Target, the DksA C4-type domain-containing protein (possibly one domain of a longer chain): MGKDRLFQRLNIAERDQGFEYYVDELLEEECLEGGAVIGIAKQIVSKGVPSLSELQLRTFINHGIWEHYYLEECGRCGEEIPWSEMRFALEHGNCSYCQHKIDKDE
Starting binder, a nanobody, numbered straight along the chain: EVQLVESGGGLVQPGGSLRLSCVGSGRDVNKLIMGWYRQAPGQEPEFLARILGKRSTTYADSVKGRFTISRDLAKSTVYLQMDYLKPEDTAVYYCNARSVRSGFSAWGQGTQVTVSS

The two are predicted to dock like this:
């Protein structure tokens, strides 16, 4: 069910600049493996998710980002993690706002 | 299963340098968030540094400018270069691998670093 929610989050008619920047970061950091995944990532960056087939998008979710490069919700407040916060949230388990409150209350 | 083996600890004089290594093995080890922690006797563990991907690094303020985390993805190895060592750096140093999604966390057995005259 979580992969289906991610598919629904990404399978929209408009390009998502935040997601495209996140995918570009993953490419630059060499986080992605496999020719198909890397090829799809480059297409996302250059043309956006709407340019992908359903199979390409599911391949990218299943083999690209699901296991290690996606966190759906902040561990503290439960809000959906925006793509601009994804690297931070993967490191901390929380969005930047919640993590800042945790760090100050210590 | 992910396994981590630290090495490179030892005895060094104040002002000296050491380079710690952490060799990882197991599925997806190169995709994990890798970090270094230390624990002195009677103290809580202290975060030092972490790396995601090839170059995305974060450091604790206490070691910023003196310690450098890096990684060699081809060797599945993470390094901690420690410069200008002080007696208060004396501790057991641990390598950690984790993924937030799965709650997965793996630790090495630790390597002793002793900074003393």
């Amino acid at each position: 069910m979580g992969k289906d929610r991610l598919f629904q989050r990404l399978n929209i008619a408009e390009r998502d600049q935040g997601f495209e920047y996140y995918v570009d970061e993953l490419l630059e950091e060499e986080c992605l493996e496999g020719g198909a995944v890397i090829g799809i990532a480059k297409q996302i960056v250059s043309k956006g998710v709407p340019s992908l087939s359903e199979l390409q998008l599911r391949t990218f979710i299943n083999h690209g980002i699901w296991e290690h490069y996606y966190l759906e919700e902040c561990g503290r407040c439960g809000e959906e993690i925006p793509w601009s916060e994804m690297r931070f949230a993967l490191e901390h388990g929380n969005c930047s706002y919640c993590q800042h409150k945790i760090d100050k209350d210590e | 299963e992910v396994q981590l083996v630290e090495s490179g600890g030892g005895l060094v004089q104040p002002g000296g340098s050491l380079r710690l290594s952490c060799v990882g093995s197991g599925r997806d080890v190169n995709k994990l968030i890798m970090g270094w922690y230390r624990q002195a006797p009677g103290q809580e563990p202290e975060f030092l540094a972490r790396i995601l991907g090839k170059r995305s690094t974060t450091y604790a303020d206490s070691v910023k400018g003196r310690f450098t985390i890096s990684r060699d993805l081809a060797k599945s190895t993470v390094y901690l270069q420690m410069d200008y060592l002080k007696p208060e750096d004396t501790a057991v140093y641990y390598c950690n691998a984790r993924s937030v999604r799965s709650g997965f966390s793996a630790w090495g057995q630790g390597t002793q670093v002793t900074v003393s005259s």

The site on the target has three parts: an acidic stretch, E28, E29, E30 and E33, with C31 among them; a loop running from W66 through E67, H68, Y69 and Y70 to L71; and a helical patch with R87, A89, L90, E91 and H92, ending at G93. The binder meets it with three loops. CDR1 brings D28 and K31 towards the target's H68 and E33. CDR2 sets K54, R55 and S56 along the target's E29 and E30, with R50 and T58 at its E91. CDR3 places R98, V100 and R101 between the target's helical patch and its W66 to Y70 loop.

The structures and binding effects described here are plausible, but they are computed, not measured. Each trial is compared with the reference, meaning the best design so far.

## Trial 1: S99G

S99 sits in CDR3, where its small polar side chain only grazes the target's E67 and H68. What is the binding consequence of S99G for the target?

Reduced binding, by prediction, so the reference stays as it was. The model gives no trustworthy placement for G99, so its contacts can't be read. Glycine has no side chain and makes a loop more flexible, which may be the cost here.

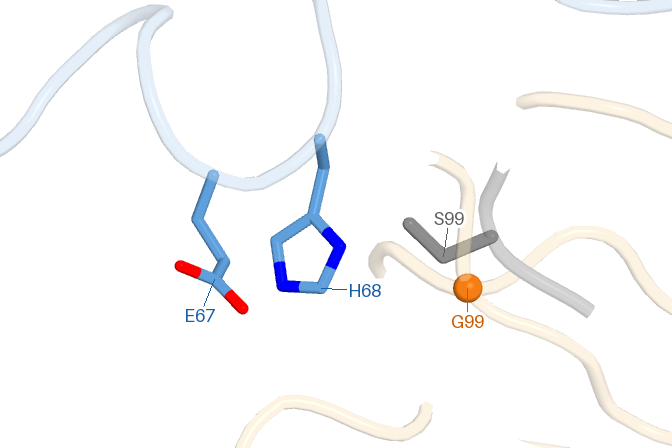
S99G in close-up, with the target's E67 and H68; the old side chain is gray, the new one orange and the target's residues blue. In every panel, a dashed line is a polar contact in that particular model; the discussion ignores those that don't recur across predictions.

## Trial 2: R101F

R101, also in CDR3, hydrogen-bonds through its side chain to the backbone of the target's W66 and Y70, and lies against W66 and E67. Swap it for phenylalanine: good idea or bad idea for binding?

Bad idea, the prediction says; binding drops and the reference is unchanged. F101 has no reliable modelled position. A likely reason is that phenylalanine is aromatic but has neither charge nor hydrogen-bonding groups on its side chain, so it cannot replace what arginine was doing.

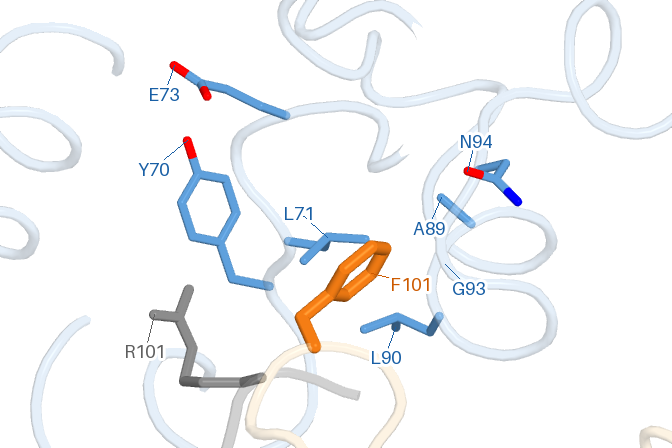
R101F, with the variant laid onto the earlier design's pose, near the target's Y70, L71, L90 and G93.

## Trial 3: S56R

In CDR2, S56 uses its backbone to hydrogen-bond to the target's E29 and its side chain to reach the target's R87. Is S56R harmful or helpful?

Harmful, apparently: predicted binding falls, and S56 remains in the reference. The model cannot settle on a pose for R56. One plausible problem is charge, since the substitution sets a large positive side chain near the target's positive R87.

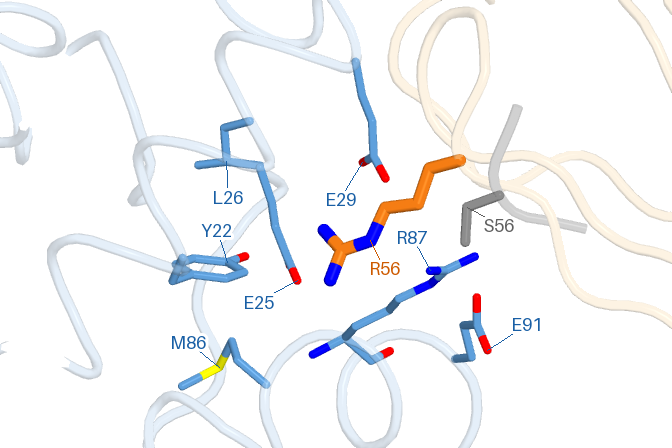
S56R in close-up, with the target's E29, R87 and E91 among the residues drawn.

## Trial 4: R101K

Back to position 101, where the binder's arginine still bonds to the backbone of the target's W66 and Y70 and packs against W66 and E67. What does R101K, which keeps the positive charge, do to binding?

Enhanced binding is predicted, and R101K is carried forward into the reference. K101 keeps both hydrogen bonds and the packing on W66, but now rests on the target's L71 instead of E67. The binder's V100 also gains contact with H92, while its D28 comes close to E67, a pairing of like charges. Keeping a positive, hydrogen-bonding side chain fits the result; why lysine should outdo arginine is less clear from the contacts.

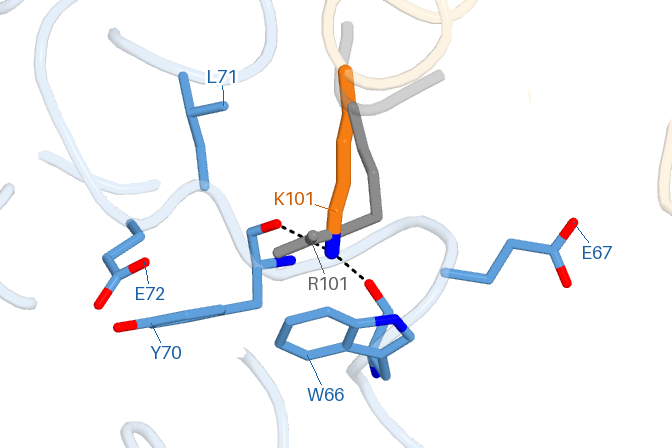
R101K in close-up, with the target's W66, E67, Y70 and L71.

## Trial 5: K54S

K54 in CDR2 is busy: its backbone hydrogen-bonds with the target's E29, its side chain packs on E29 and E30, and its charge pairs with E30 in a salt bridge. Is K54S a good idea for binding, or a bad one?

A bad one, and by a wide margin: binding is predicted to drop sharply, and K54 stays. S54 has no dependable modelled pose. Serine is short and uncharged, so it probably cannot answer the target's cluster of glutamates.

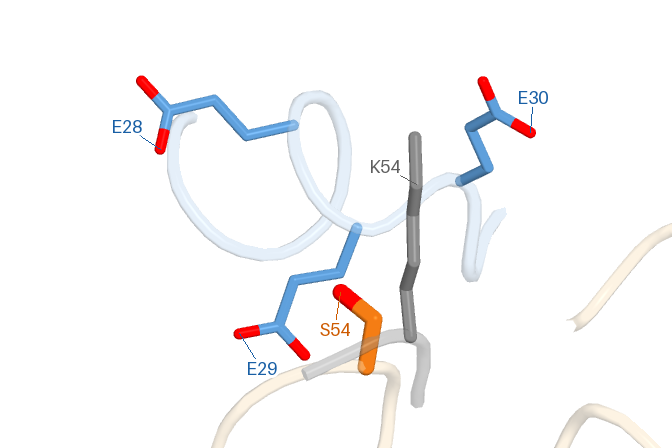
K54S in close-up, with the target's E28, E29 and E30.

## Trial 6: R98F

R98 in CDR3 hydrogen-bonds through its side chain to the backbone of the target's E91. Is R98F harmful or helpful?

Helpful, apparently: binding is predicted to improve, and R98F joins the reference. Yet F98 makes only faint contact with the target's L90 and E91, and the hydrogen bond is gone. Elsewhere, the binder's S56 now packs on R87. These contacts do not really explain the gain.

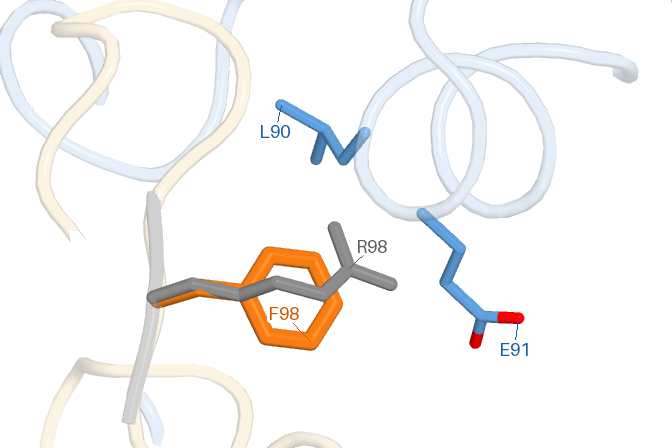
R98F in close-up, with the target's L90 and E91.

## Trial 7: R55W

In the current reference, R55 in CDR2 forms a salt bridge with the target's E28 and a backbone hydrogen bond to E29. What follows for binding from R55W?

Reduced binding, according to the prediction, and the reference does not change. W55 keeps the backbone bond and packs on E29, but the salt bridge is lost. The binder's neighbouring S56 also loses its hydrogen bond and packing on R87. Tryptophan's bulk may be disturbing that neighbour.

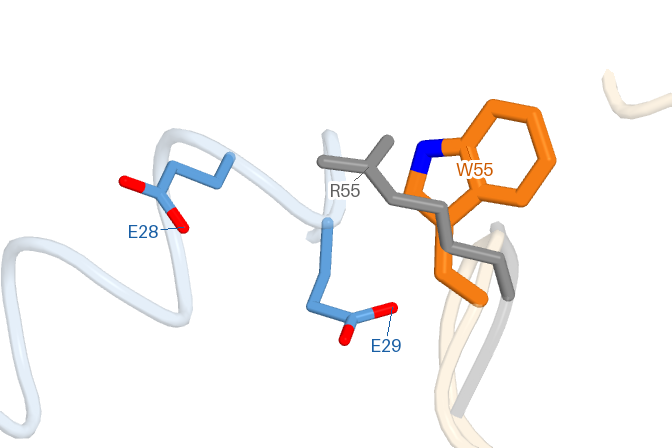
R55W in close-up, with the target's E28 and E29.

## Trial 8: K31N

K31 in CDR1 lies against the target's E33, H68 and Y69. Trade it for asparagine: good idea or bad idea?

Bad idea, by the model's reckoning; expected binding drops, and K31 stays. N31 still packs on H68 and Y69, and even gains a hydrogen bond to Y69, but it no longer touches E33. Asparagine is shorter and uncharged, so losing a positive group near that glutamate probably outweighs the new bond.

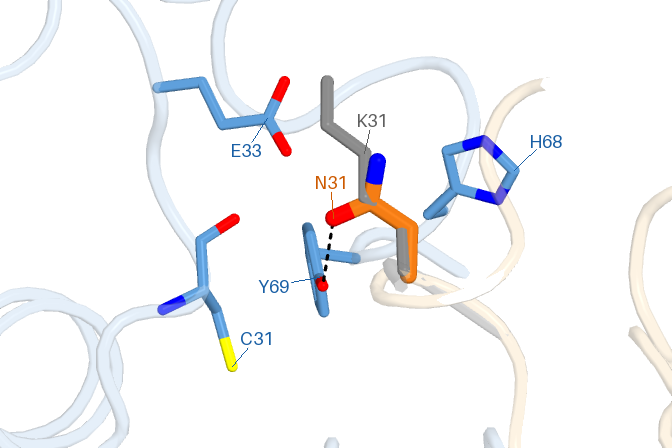
K31N in close-up, with the target's C31, E33, H68 and Y69.

## Trial 9: V100R

V100 in CDR3 packs on the target's L90, H92 and G93. Is V100R harmful or helpful?

Neither, apparently: predicted binding is about level, and V100 stays in the reference. R100 keeps all three contacts and adds a hydrogen bond to the backbone of E91. Elsewhere, the binder's K31 gains a backbone bond to Y69 and its I33 packs on L90, but R50 loses a hydrogen bond to H92 and K101 loses its packing on L71. The gains and losses plausibly cancel.

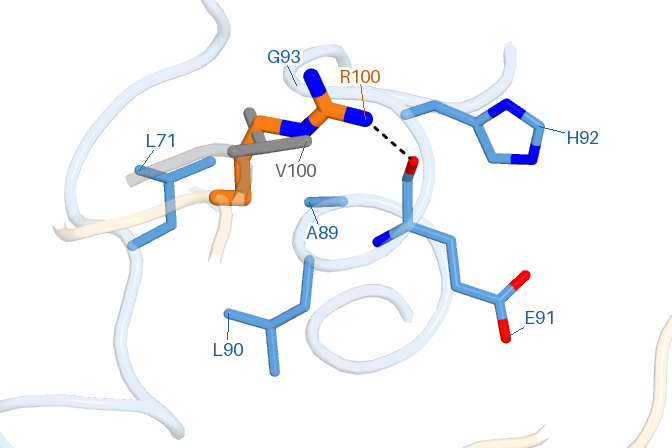
V100R in close-up, with the target's L90, E91, H92 and G93.

## Trial 10: K54Q

Position 54 again, where the binder's lysine bonds to the target's E29 through its backbone, packs on E29 and E30, and forms the salt bridge with E30. Glutamine is long and polar but neutral. What does K54Q do to binding?

It reduces it, the prediction says, and K54 is kept. Q54 holds on to a backbone hydrogen bond to E29, but the packing and the salt bridge go, and the binder's S56 loses its side-chain contacts with R87. Length and polarity seem not to be enough here without the positive charge.

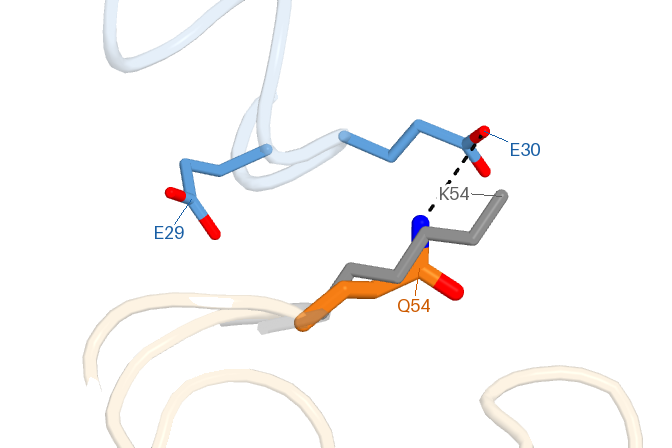
K54Q in close-up, with the target's E29 and E30.

## Trial 11: D28P

D28 in CDR1 hydrogen-bonds to the target's H68 and packs against it. Would D28P be a good move for binding, or a bad one?

A bad one, as modelled: binding is predicted to weaken, and D28 stays. P28 has no lasting contact with the target, and the binder's R50 loses its hydrogen bond to H92. Proline's side chain cannot hydrogen-bond, which likely costs the link to H68.

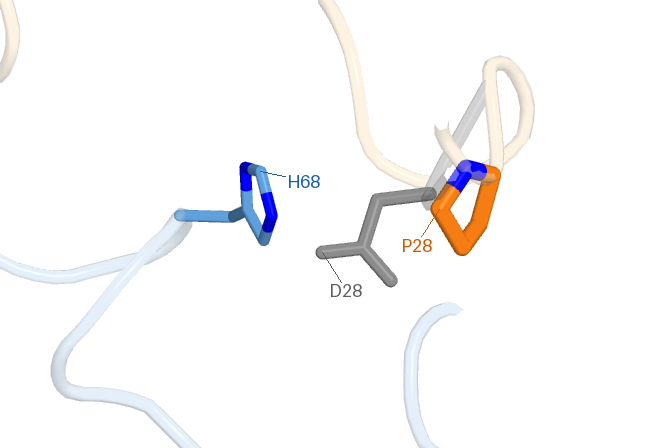
D28P in close-up, with the target's H68.

## Trial 12: S99N

In the current reference, S99 has no steady contact with the target. Asparagine is longer and still polar. Is S99N harmful or helpful?

Helpful, apparently: a gain in binding is predicted, and S99N is carried forward. N99 hydrogen-bonds to the backbone of the target's E67 and to H68, though the binder's V100 gives up its packing on H92. The likely reason is reach, as a longer polar side chain finds partners that serine missed.

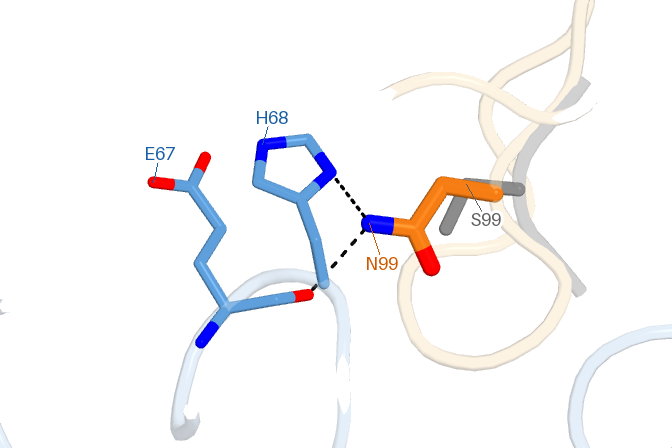
S99N in close-up, with the target's E67 and H68.

## Trial 13: V100Y

V100 now packs on the target's L90 and G93. What is the consequence of V100Y, which puts a large aromatic ring there?

Greatly reduced binding is predicted, and the reference keeps V100. Y100 packs on H92 and G93 but loses L90. That loss may matter, since the arginine tried here earlier kept L90 and held level. The size of the drop is more than the contacts alone explain.

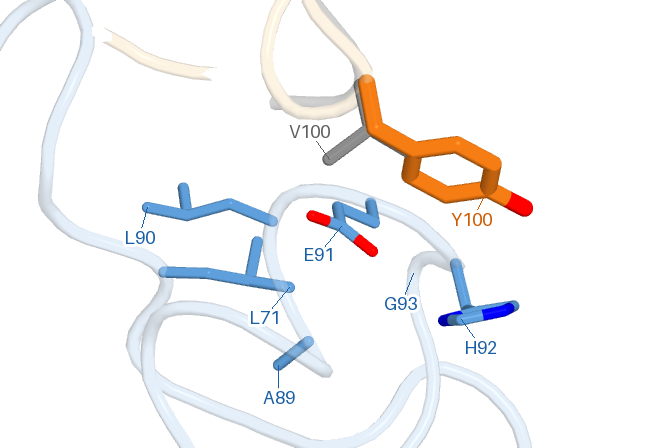
V100Y in close-up, with the target's L90, E91, H92 and G93.

## Trial 14: L52Y

L52 in CDR2 packs on the target's R87. Make it tyrosine: good idea or bad idea?

Neither, really; predicted binding holds steady, and L52 stays. Y52 packs on E29 and C31 as well as R87. The binder's R55 gains a side-chain bond to the backbone of E28, and its S56 gains one to E29. Why so many added contacts bring no predicted gain is not clear from the model.

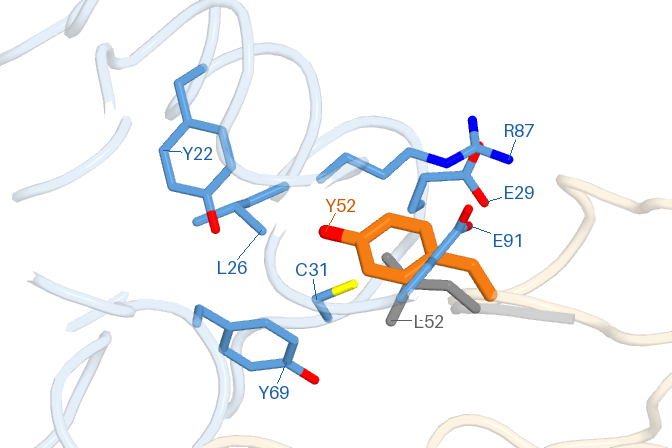
L52Y in close-up, with the target's E29, C31, Y69 and R87.

## Trial 15: G53N

G53, next along CDR2, has no side chain and only skims the target's E29 and C31. Is G53N harmful or helpful?

Harmful, apparently, and severely: binding is predicted to fall far, and G53 is kept. N53 does pack on E29 and C31. But the binder's K54 loses its paired backbone bond with E29 and its packing on E30, and S56 loses its backbone bond to E29. The added side chain probably shifts the loop away from its better contacts.

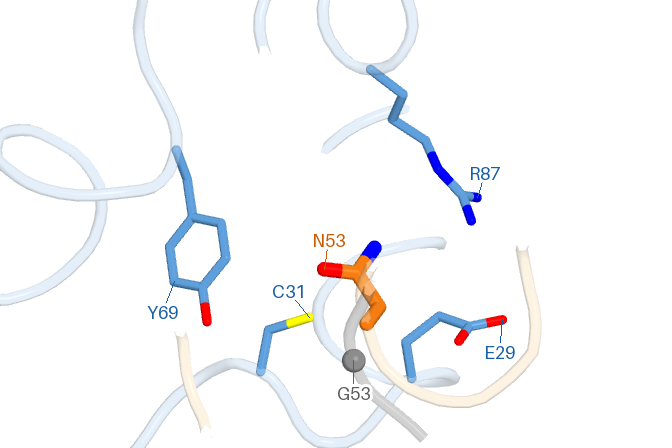
G53N in close-up, with the target's E29, C31, Y69 and R87.

## Trial 16: K54R

The binder's K54 still bonds to the target's E29 through its backbone, packs on E29 and E30, and pairs with E30. What happens to binding with K54R, which swaps one positive side chain for another?

Unaltered binding, as far as the prediction can tell, so K54 remains. R54 keeps every one of those contacts and adds a hydrogen bond to the backbone of E28. With the charge preserved, a level result makes sense, and the extra bond appears to add little.

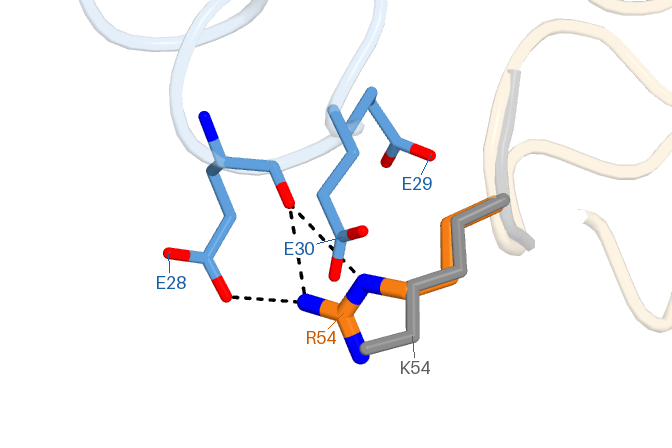
K54R in close-up, with the target's E28, E29 and E30.

## Trial 17: D28L

D28 hydrogen-bonds to the target's H68 and packs on it, but it also sits near E67, negative beside negative. Leucine would remove that clash of charges. Good idea or bad idea?

Bad idea, by prediction; binding drops, and D28 stays. L28 only brushes H68. The binder's R27 gains a salt bridge with E33, while K31 loses its packing on Y69. As with proline, a nonpolar side chain cannot hydrogen-bond to H68, and that seems to count for more than relieving the charge.

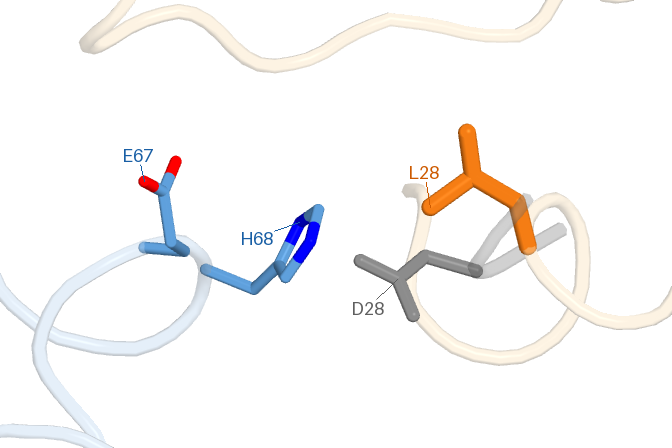
D28L in close-up, with the target's E67 and H68.

## Trial 18: R55N

In the current reference, R55 keeps only its backbone hydrogen bond to the target's E29; the salt bridge with E28 is no longer seen. Is R55N harmful or helpful?

Helpful, apparently: binding is predicted to improve, and R55N is carried forward. N55 keeps the same backbone bond. Around it, the binder's L52 packs on Y69, S56 on E29 and T58 on E91. A smaller, neutral side chain may let these neighbours settle closer, though that is only an inference.

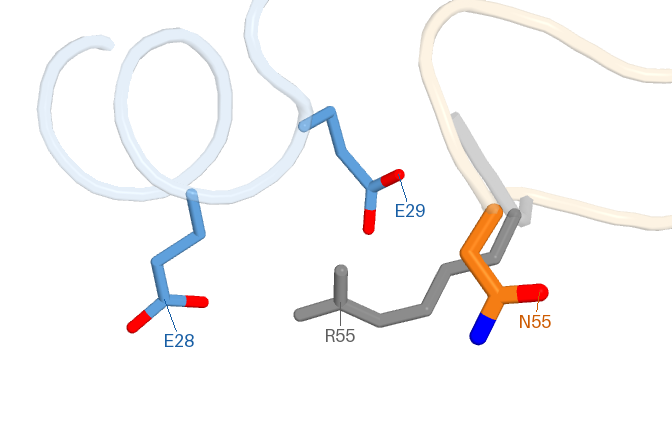
R55N in close-up, with the target's E28 and E29.

## What this target wants from a binder

The best design overall carries R55N, R98F, S99N and R101K, and its binding is predicted to be far better than the starting binder's.

Final design: EVQLVESGGGLVQPGGSLRLSCVGSGRDVNKLIMGWYRQAPGQEPEFLARILGKNSTTYADSVKGRFTISRDLAKSTVYLQMDYLKPEDTAVYYCNAFNVKSGFSAWGQGTQVTVSS

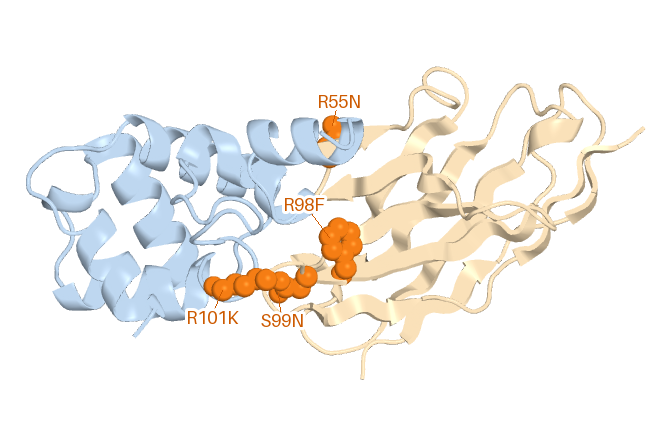
The whole final complex, with the target pale blue, the binder pale orange and the side chains that differ from the start shown as orange spheres.

The predictions favor matching the target's acidic stretch with positive charge at binder position 54. Lysine and arginine do equally well there, while glutamine and serine fall short. Around that anchor, the CDR2 loop is best left slim: glycine at 53, a small polar residue at 55 rather than tryptophan, and serine rather than arginine at 56. Position 52 is more forgiving, accepting leucine or tyrosine.

Facing the target's H68, position 28 wants a side chain that can hydrogen-bond; proline and leucine both lose out, even though aspartate sits uneasily near E67. Position 31 favors lysine, close to E33, over asparagine.

In CDR3, position 101 calls for a positive side chain that bonds to the backbone of the target's W66 and Y70, with lysine ahead of arginine and phenylalanine a poor substitute. Position 99 rewards a polar side chain long enough to reach E67 and H68, so asparagine beats serine, and glycine does worse. Position 100 should keep its hold on L90, as valine and arginine do and tyrosine does not. Phenylalanine is favored over arginine at 98, for reasons the contacts leave open.

R50 and T58, which meet the target's E91, were never varied, so their importance is suggested only by their modelled contacts. The broader lesson is that added contacts are no guarantee: G53N gains packing of its own yet disrupts its neighbours, and its predicted binding falls sharply.